Redesigning a nanobody against a PC4 domain protein

The target is the transcriptional coactivator p15 (PC4) C-terminal domain-containing protein from Thermotogota.

Target sequence: MQVIDKNETERIQIEMKSYKGKDYMDIRLFFKNDDGEWLPTKKGVTVGVNKLNDFVEAFKKEQESKPVES

Starting nanobody, numbered sequentially rather than by an antibody scheme: DVQLQESGGGSVQAGGSLTLSCTASGLSNRDTVMGWYRQAPGKERELIATILGGFVASYKDSVQGRFIITRDNTGDNTKSTVTLQMNRLKPEDTAVYYCNTYDDDRGEDTWGQGTRVTVSS

The two are predicted to dock like this:
């Protein structure tokens, strides 16, 4: 599981998960409750393992498309 | 009002399995977070598994690979059944297990009454 902190009560969790025999990548905002436990929010997406390479390629292409100054 | 009823607790030898069940009624929708907490004697209550909606499951490291959370949302959209299949149980898993729902629209938890699990060495 990989974590990107946003603030003291919110973080992005990136984690490979499995449910009923199907594997997927989950990218999701989690929030910290009053007991200090991290709970999932509805803000997120899942990417099937058969689409992970396509996802990574699209993500990198979008990152590389930064505006050129001049 | 949301109401939760746990079942399936009991005693088992180490290495054994148990299945806990939680029936929820009065849910506002099927996208709520449902989960299981446990509290061992003399310890704080800890979150061990959650399921968001119908399939997004998360686990505490101490139970990952041994416990399986599933959720049945068929039928009435105000009702749901969540199951915790507990395999390869250890004496450390001895606790009272609580079903929980969290409604992020209201910022409120609802708790079941708990079901006791005892794992003998």

All structures and outcomes here are computed rather than measured, so every effect on binding is a prediction.

1. The first round changes the binder's N to W at position 29, T to V at position 50 and F to L at position 55. N29 grazes target K42, T50 grazes target L39 and P40, and F55 rests on target Y19 and T46, with a backbone hydrogen bond to Y24. The variant underperforms the starting design in silico, leaving that design as the current lead. No reliable placement emerges, so contacts cannot explain the loss.

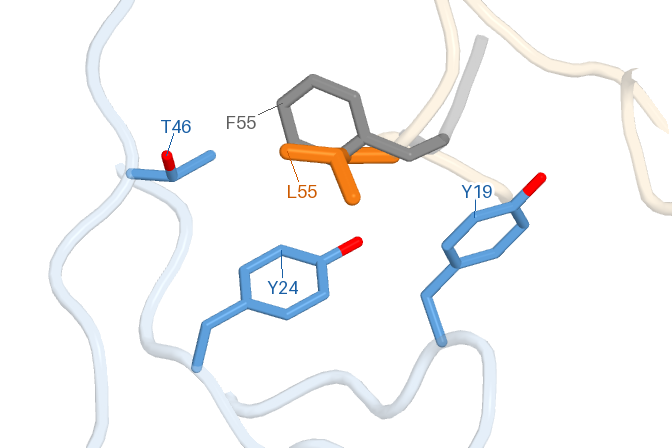
F to L at position 55, with the old side chain gray, the new one orange and target Y19, Y24 and T46 blue. The close-ups each come from a single predicted structure, whose polar contacts are dashed; the description keeps to bonds found in a majority of the models.

2. Next come F to G at position 55, D to H at position 104 and G to R at position 107. Only F55 has steady partners, target Y19, Y24 and T46. This combination outperforms in silico and becomes the current lead. H104 lies against target F31, R107 finds no steady partner, and G55 only brushes target Y19 and Y24. The new CDR3 packing may outweigh the contacts lost in CDR2, though no change is tested alone.

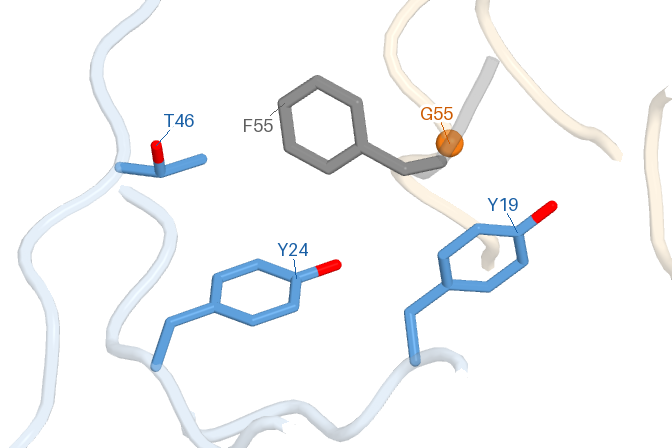
F to G at position 55, beside target Y19, Y24 and T46.

3. This round tries V to D at position 56 and A to D at position 57. V56 leans on target R28, and A57 makes a backbone hydrogen bond to target K17. In silico, the pair underperforms by a wide margin, with no dependable binding mode. Despite those positive neighbors, partly burying carboxylates near target D26 may be too costly.

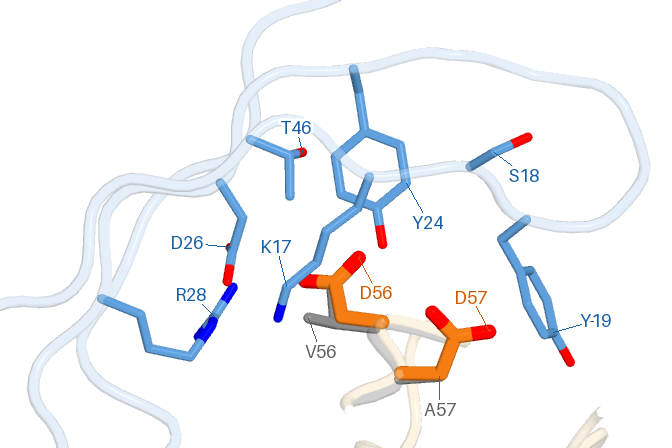
V to D at position 56 and A to D at position 57, overlaid on the lead's pose near target K17, D26 and R28.

4. The changes are V to D at position 33, G to N at position 55 and Y to R at position 102. V33 meets target P40, G55 skims target Y19 and Y24, and Y102 covers target L39. The result underperforms heavily in silico and cannot be placed with confidence. Charged groups are plausibly poor partners for the nonpolar leucine and proline.

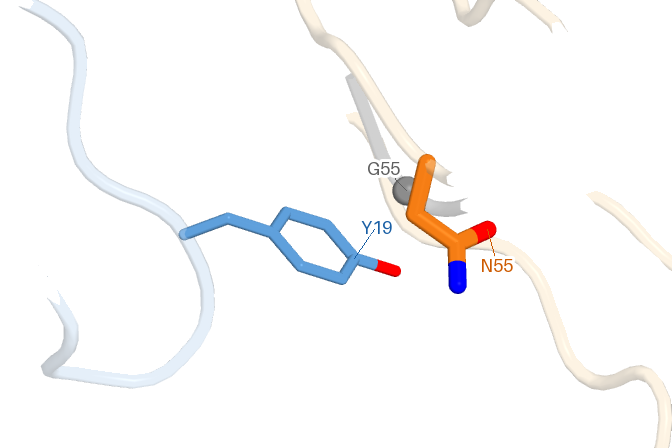
G to N at position 55, overlaid on the lead's pose beside target Y19.

5. Here the binder takes G to F at position 55, V to Q at position 56 and H to L at position 104. G55 lightly touches target Y19 and Y24, while V56 and H104 meet target R28 and F31, respectively. The design underperforms in silico. F55 packs against both tyrosines, Q56 hydrogen-bonds to target D26 and R28, and L104 keeps F31. However, binder T50, I51 and L52 lose their respective packing on target P40, Y19 and R28, which may outweigh the gains.

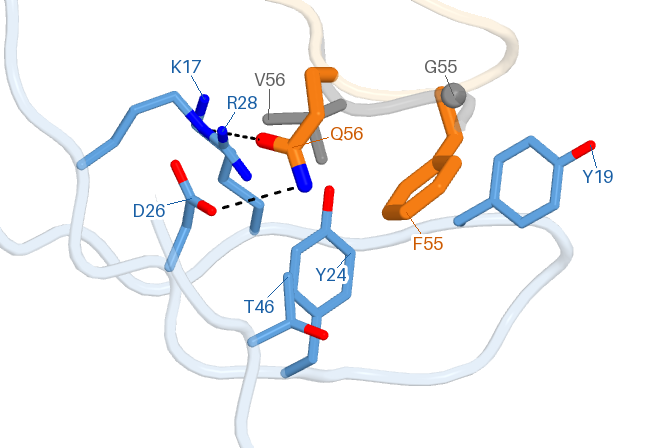
V to Q at position 56 and G to F at position 55, with target Y19, Y24, D26 and R28.

6. This round combines D to G at position 31, L to F at position 52 and A to Y at position 57. On the target, D31 contacts K42, L52 contacts R28 and P40, and A57 bonds to K17. The variant underperforms sharply in silico. Its placement is uncertain, perhaps because the added rings crowd the CDR2 interface.

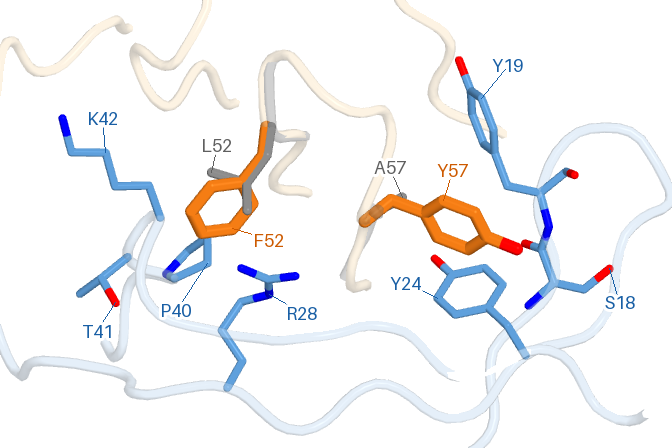
L to F at position 52 and A to Y at position 57, overlaid on the lead's pose near target Y19, R28 and P40.

7. V to G at position 33 comes with Y to H at position 102, replacing side chains that sit on target P40 and L39, respectively. In silico, it underperforms the current lead. H102 touches target F31 and L39 and hydrogen-bonds to the P40 backbone, and binder D105 gains a salt bridge to target K42. G33 has no steady contact, suggesting that these additions do not make up for the valine's packing.

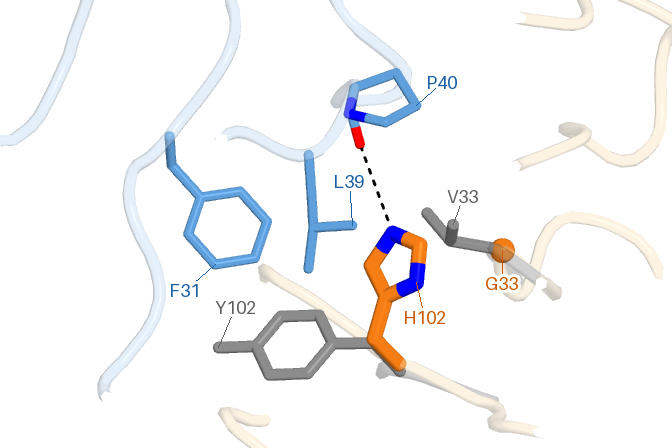
Y to H at position 102 and V to G at position 33, facing target F31, L39 and P40.

8. The next set is T to N at position 50, S to G at position 58 and Y to G at position 102. T50 rests on target P40, S58 hydrogen-bonds to target K17, and Y102 meets target L39. It underperforms severely in silico, without a convincing bound arrangement. The glycines remove contacting side chains and add flexibility, either of which could hurt.

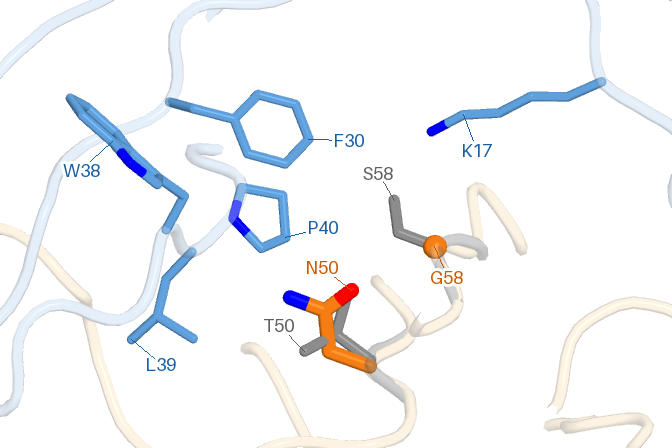
T to N at position 50 and S to G at position 58, overlaid on the lead's pose near target K17, L39 and P40.

9. D to F at position 31 is paired with L to F at position 52. D31 lies against target K42, and L52 against target R28 and P40. The pair greatly underperforms in silico, and its position on the target is unresolved. F52 is shared with round 6, hinting that a rigid ring fits poorly in the leucine's place.

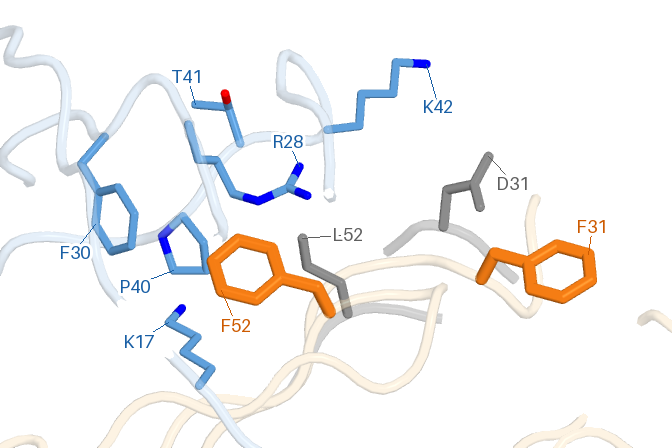
L to F at position 52 and D to F at position 31, overlaid on the lead's pose near target R28, P40 and K42.

10. Now L to W at position 52 joins G to E at position 55. L52 contacts target R28 and P40, while G55 hardly reaches target Y19 and Y24. In silico, the variant underperforms by a large margin. With no trustworthy pose, excess bulk at 52 and a charge beside the target's tyrosines are both possible causes.

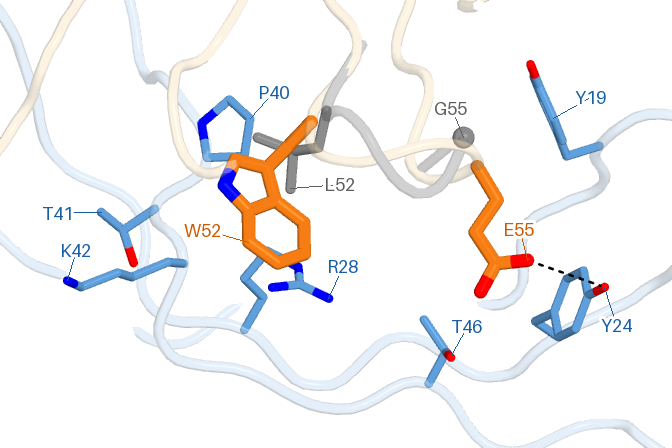
L to W at position 52 and G to E at position 55, with target Y19, Y24, R28 and P40.

11. This round makes V to I at position 56 and H to R at position 104, where the old residues touch target R28 and F31, respectively. The design roughly matches the current lead in silico and is not carried forward. Both contacts survive, I56 adds target Y24, and salt bridges link R104 to target E10 and binder R107 to target D34. Binder D109 also comes close to target D35, and that repulsion may offset the gains.

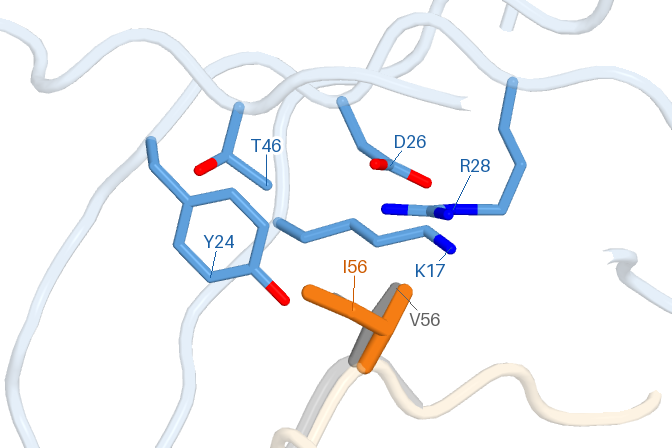
V to I at position 56, among target Y24, D26 and R28.

12. The binder receives T to Y at position 50, V to G at position 56 and Y to L at position 102. The original residues meet target P40, R28 and L39, in that order. This version underperforms steeply in silico and has no reliable placement. Adding bulk at one site while removing it at others probably spoils the fit.

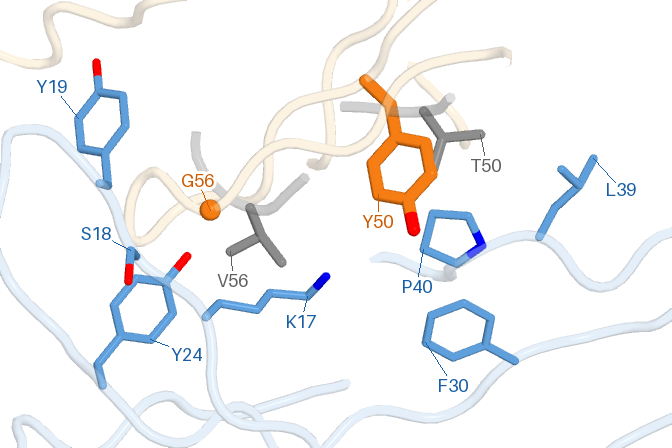
V to G at position 56 and T to Y at position 50, with target Y24, L39 and P40.

13. G to F at position 55 accompanies V to E at position 56 and R to E at position 107. G55 grazes target Y19 and Y24, V56 sits on target R28, and R107 lacks a steady partner. The set strongly underperforms in silico, leaving the binding mode unclear. As in round 3, an acid at 56 may be unwelcome near target D26.

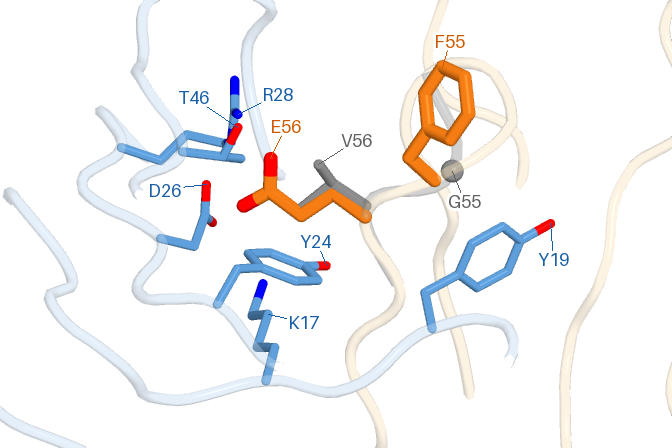
V to E at position 56 and G to F at position 55, overlaid on the lead's pose near target Y19, D26 and R28.

14. The changes are L to N at position 52, Y to F at position 102 and R to L at position 107. L52 touches target R28 and P40, Y102 touches target L39, and R107 has no lasting contact. In silico, the design underperforms badly. No clear pose emerges, though losing the leucine's nonpolar packing is a plausible contributor.

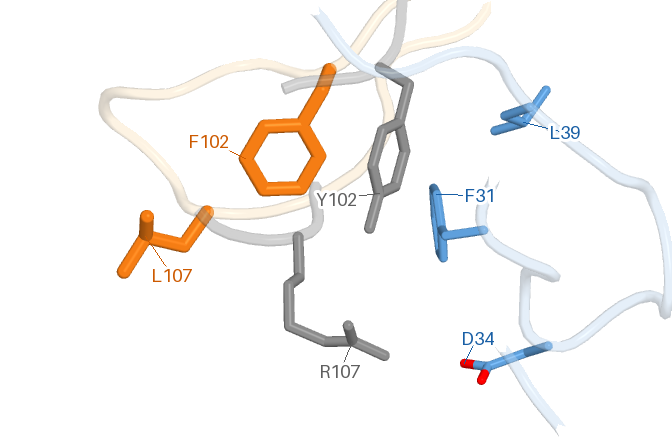
Y to F at position 102 and R to L at position 107, overlaid on the lead's pose near target F31, D34 and L39.

15. This round tries A to P at position 57 and D to R at position 109. A57 has a backbone hydrogen bond to target K17, and D109 has no steady contact. The pair outperforms in silico and becomes the current lead. P57 keeps that bond and adds packing on target Y19, while R109 forms salt bridges with target D35 and E37. Binder D31 gains a salt bridge to target K42, and binder Y37 replaces L47 against target E37. Matching the acidic patch and stiffening CDR2 may both help.

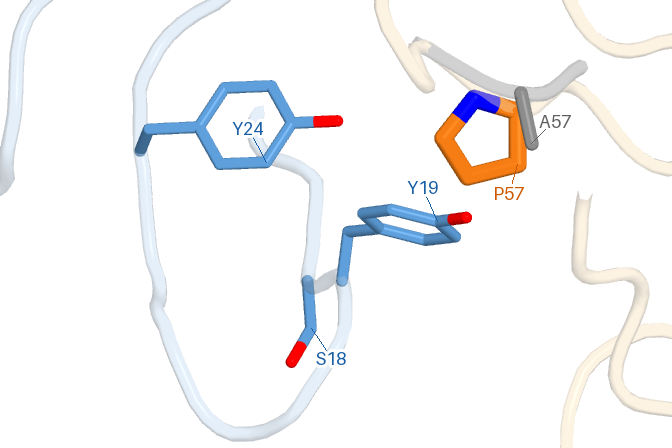
A to P at position 57, beside target S18, Y19 and Y24.

16. Next are R to S at position 30, V to Y at position 56 and D to E at position 105. Only V56 has a steady partner, target R28. In silico, the variant outperforms the current lead and takes its place. Y56 spreads across target Y24, D26, R28 and T46, with a backbone hydrogen bond to K17, and binder D72 gains a salt bridge to target K20. S30 and E105 make no steady contact, so the ring's broad coverage is a plausible explanation, although it is not tested alone.

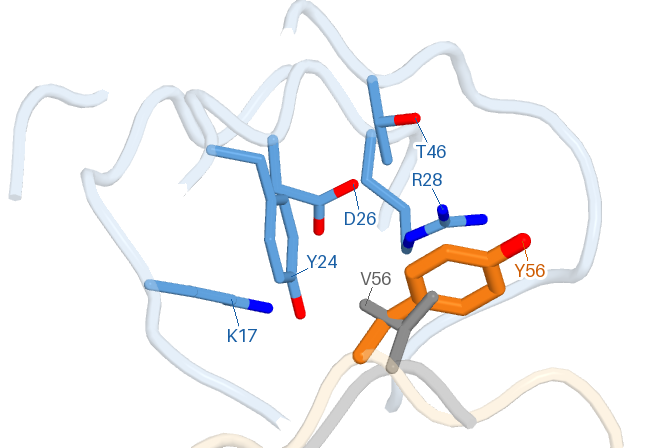
V to Y at position 56, among target K17, Y24, D26, R28 and T46.

17. V to R at position 33 comes with Y to N at position 102 and R to Y at position 109. On the target, V33 meets P40, Y102 meets N33 and L39, and R109 pairs with D35 and E37. The result underperforms heavily in silico. R33 reaches target F31, L39 and P40, but N102 only skims L39, Y109 has no steady partner, and binder H104 loses its hold on L39 and P40. The lost salt bridges and CDR3 packing probably outweigh the new contacts.

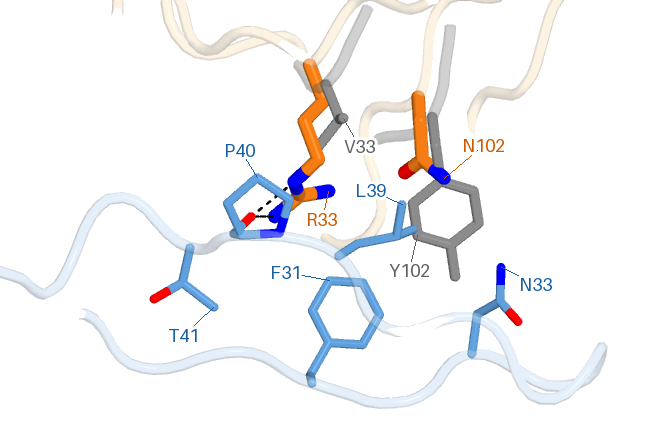
V to R at position 33 and Y to N at position 102, facing target F31, N33, L39 and P40.

18. The round pairs S to N at position 58 with H to R at position 104. S58 hydrogen-bonds to target K17, and H104 now nestles against target F31, L39 and T41, bonding to the P40 backbone. The design underperforms in silico. N58 keeps its bond and adds target F30, while R104 retains only F31 and gains a salt bridge to target E10. Histidine has more contacts to lose than in round 11, which may explain the different outcome.

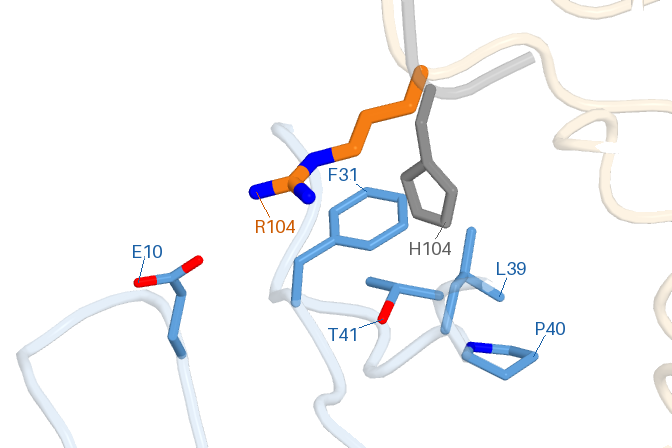
H to R at position 104, with target E10, F31, L39, P40 and T41.

19. Here the changes are P to A at position 57, H to R at position 104 and E to A at position 105. P57 engages target K17 and Y19, H104 engages target F31 and L39 through T41, and E105 has no steady contact. In silico, the variant underperforms by a wide margin. The binder shifts, A57 loses target Y19, and R104 again reaches target E10 and F31. Binder V33, I51 and L52 also lose their respective packing on target P40, Y19 and R28, suggesting that loosening both loops unsettles the wider interface.

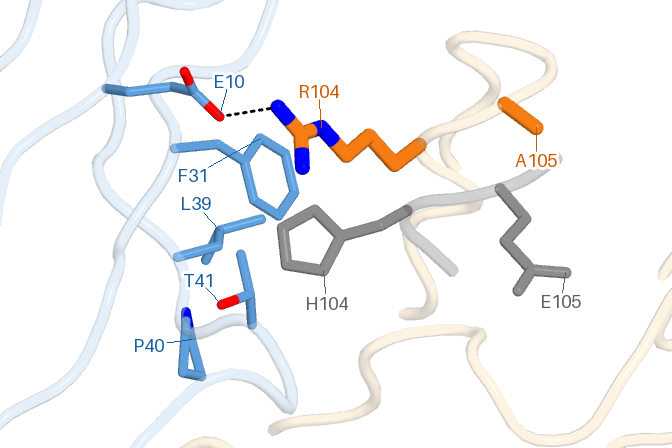
H to R at position 104 and E to A at position 105, with target E10, F31, L39 and P40.

The best design overall comes from round 16 and carries the changes from rounds 2, 15 and 16. It far outperforms the starting nanobody in silico, and its interface is predicted with moderate confidence.

Final sequence: DVQLQESGGGSVQAGGSLTLSCTASGLSNSDTVMGWYRQAPGKERELIATILGGGYPSYKDSVQGRFIITRDNTGDNTKSTVTLQMNRLKPEDTAVYYCNTYDHERRERTWGQGTRVTVSS

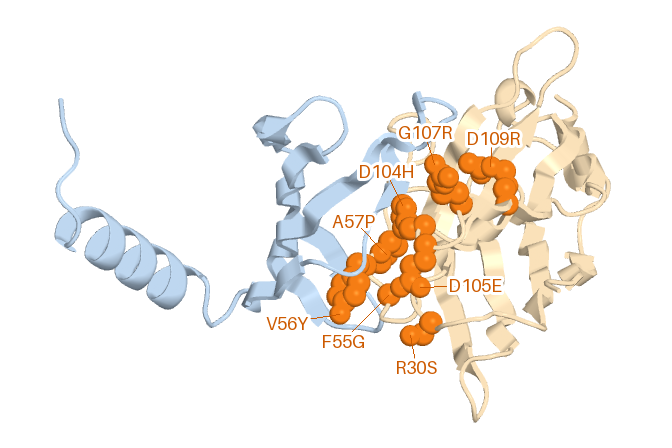
The final complex, with the target pale blue, the binder pale orange and side chains that differ from the start as orange spheres.

Because every round bundles changes, preferences at single positions are inferences. In CDR2, the predictions favor a broad aromatic side chain at 56, where tyrosine covers target Y24, D26, R28 and T46. Proline at 57 and isoleucine at 51 pack against target Y19, while binder positions 56 to 58 hydrogen-bond to target K17. Glycine suffices at 55. Around target P40, the favored side chains are modest in size and largely nonpolar: V33, T50 and L52.

In CDR3, the predictions favor tyrosine at 102 against target L39 and histidine at 104, which combines ring packing with a hydrogen bond to the target's P40 backbone. Arginines at 107 and 109 complement the target's acidic D34, D35 and E37. Elsewhere, binder D31 and D72 pair with target K42 and K20.

The predictions disfavor designs with acids at 56, aromatic or polar replacements for L52, a charge or glycine at 33, or any of the tested replacements for Y102. Above all, they argue against gaining a hydrogen bond or salt bridge at the expense of established packing on target Y19, R28, L39 and P40.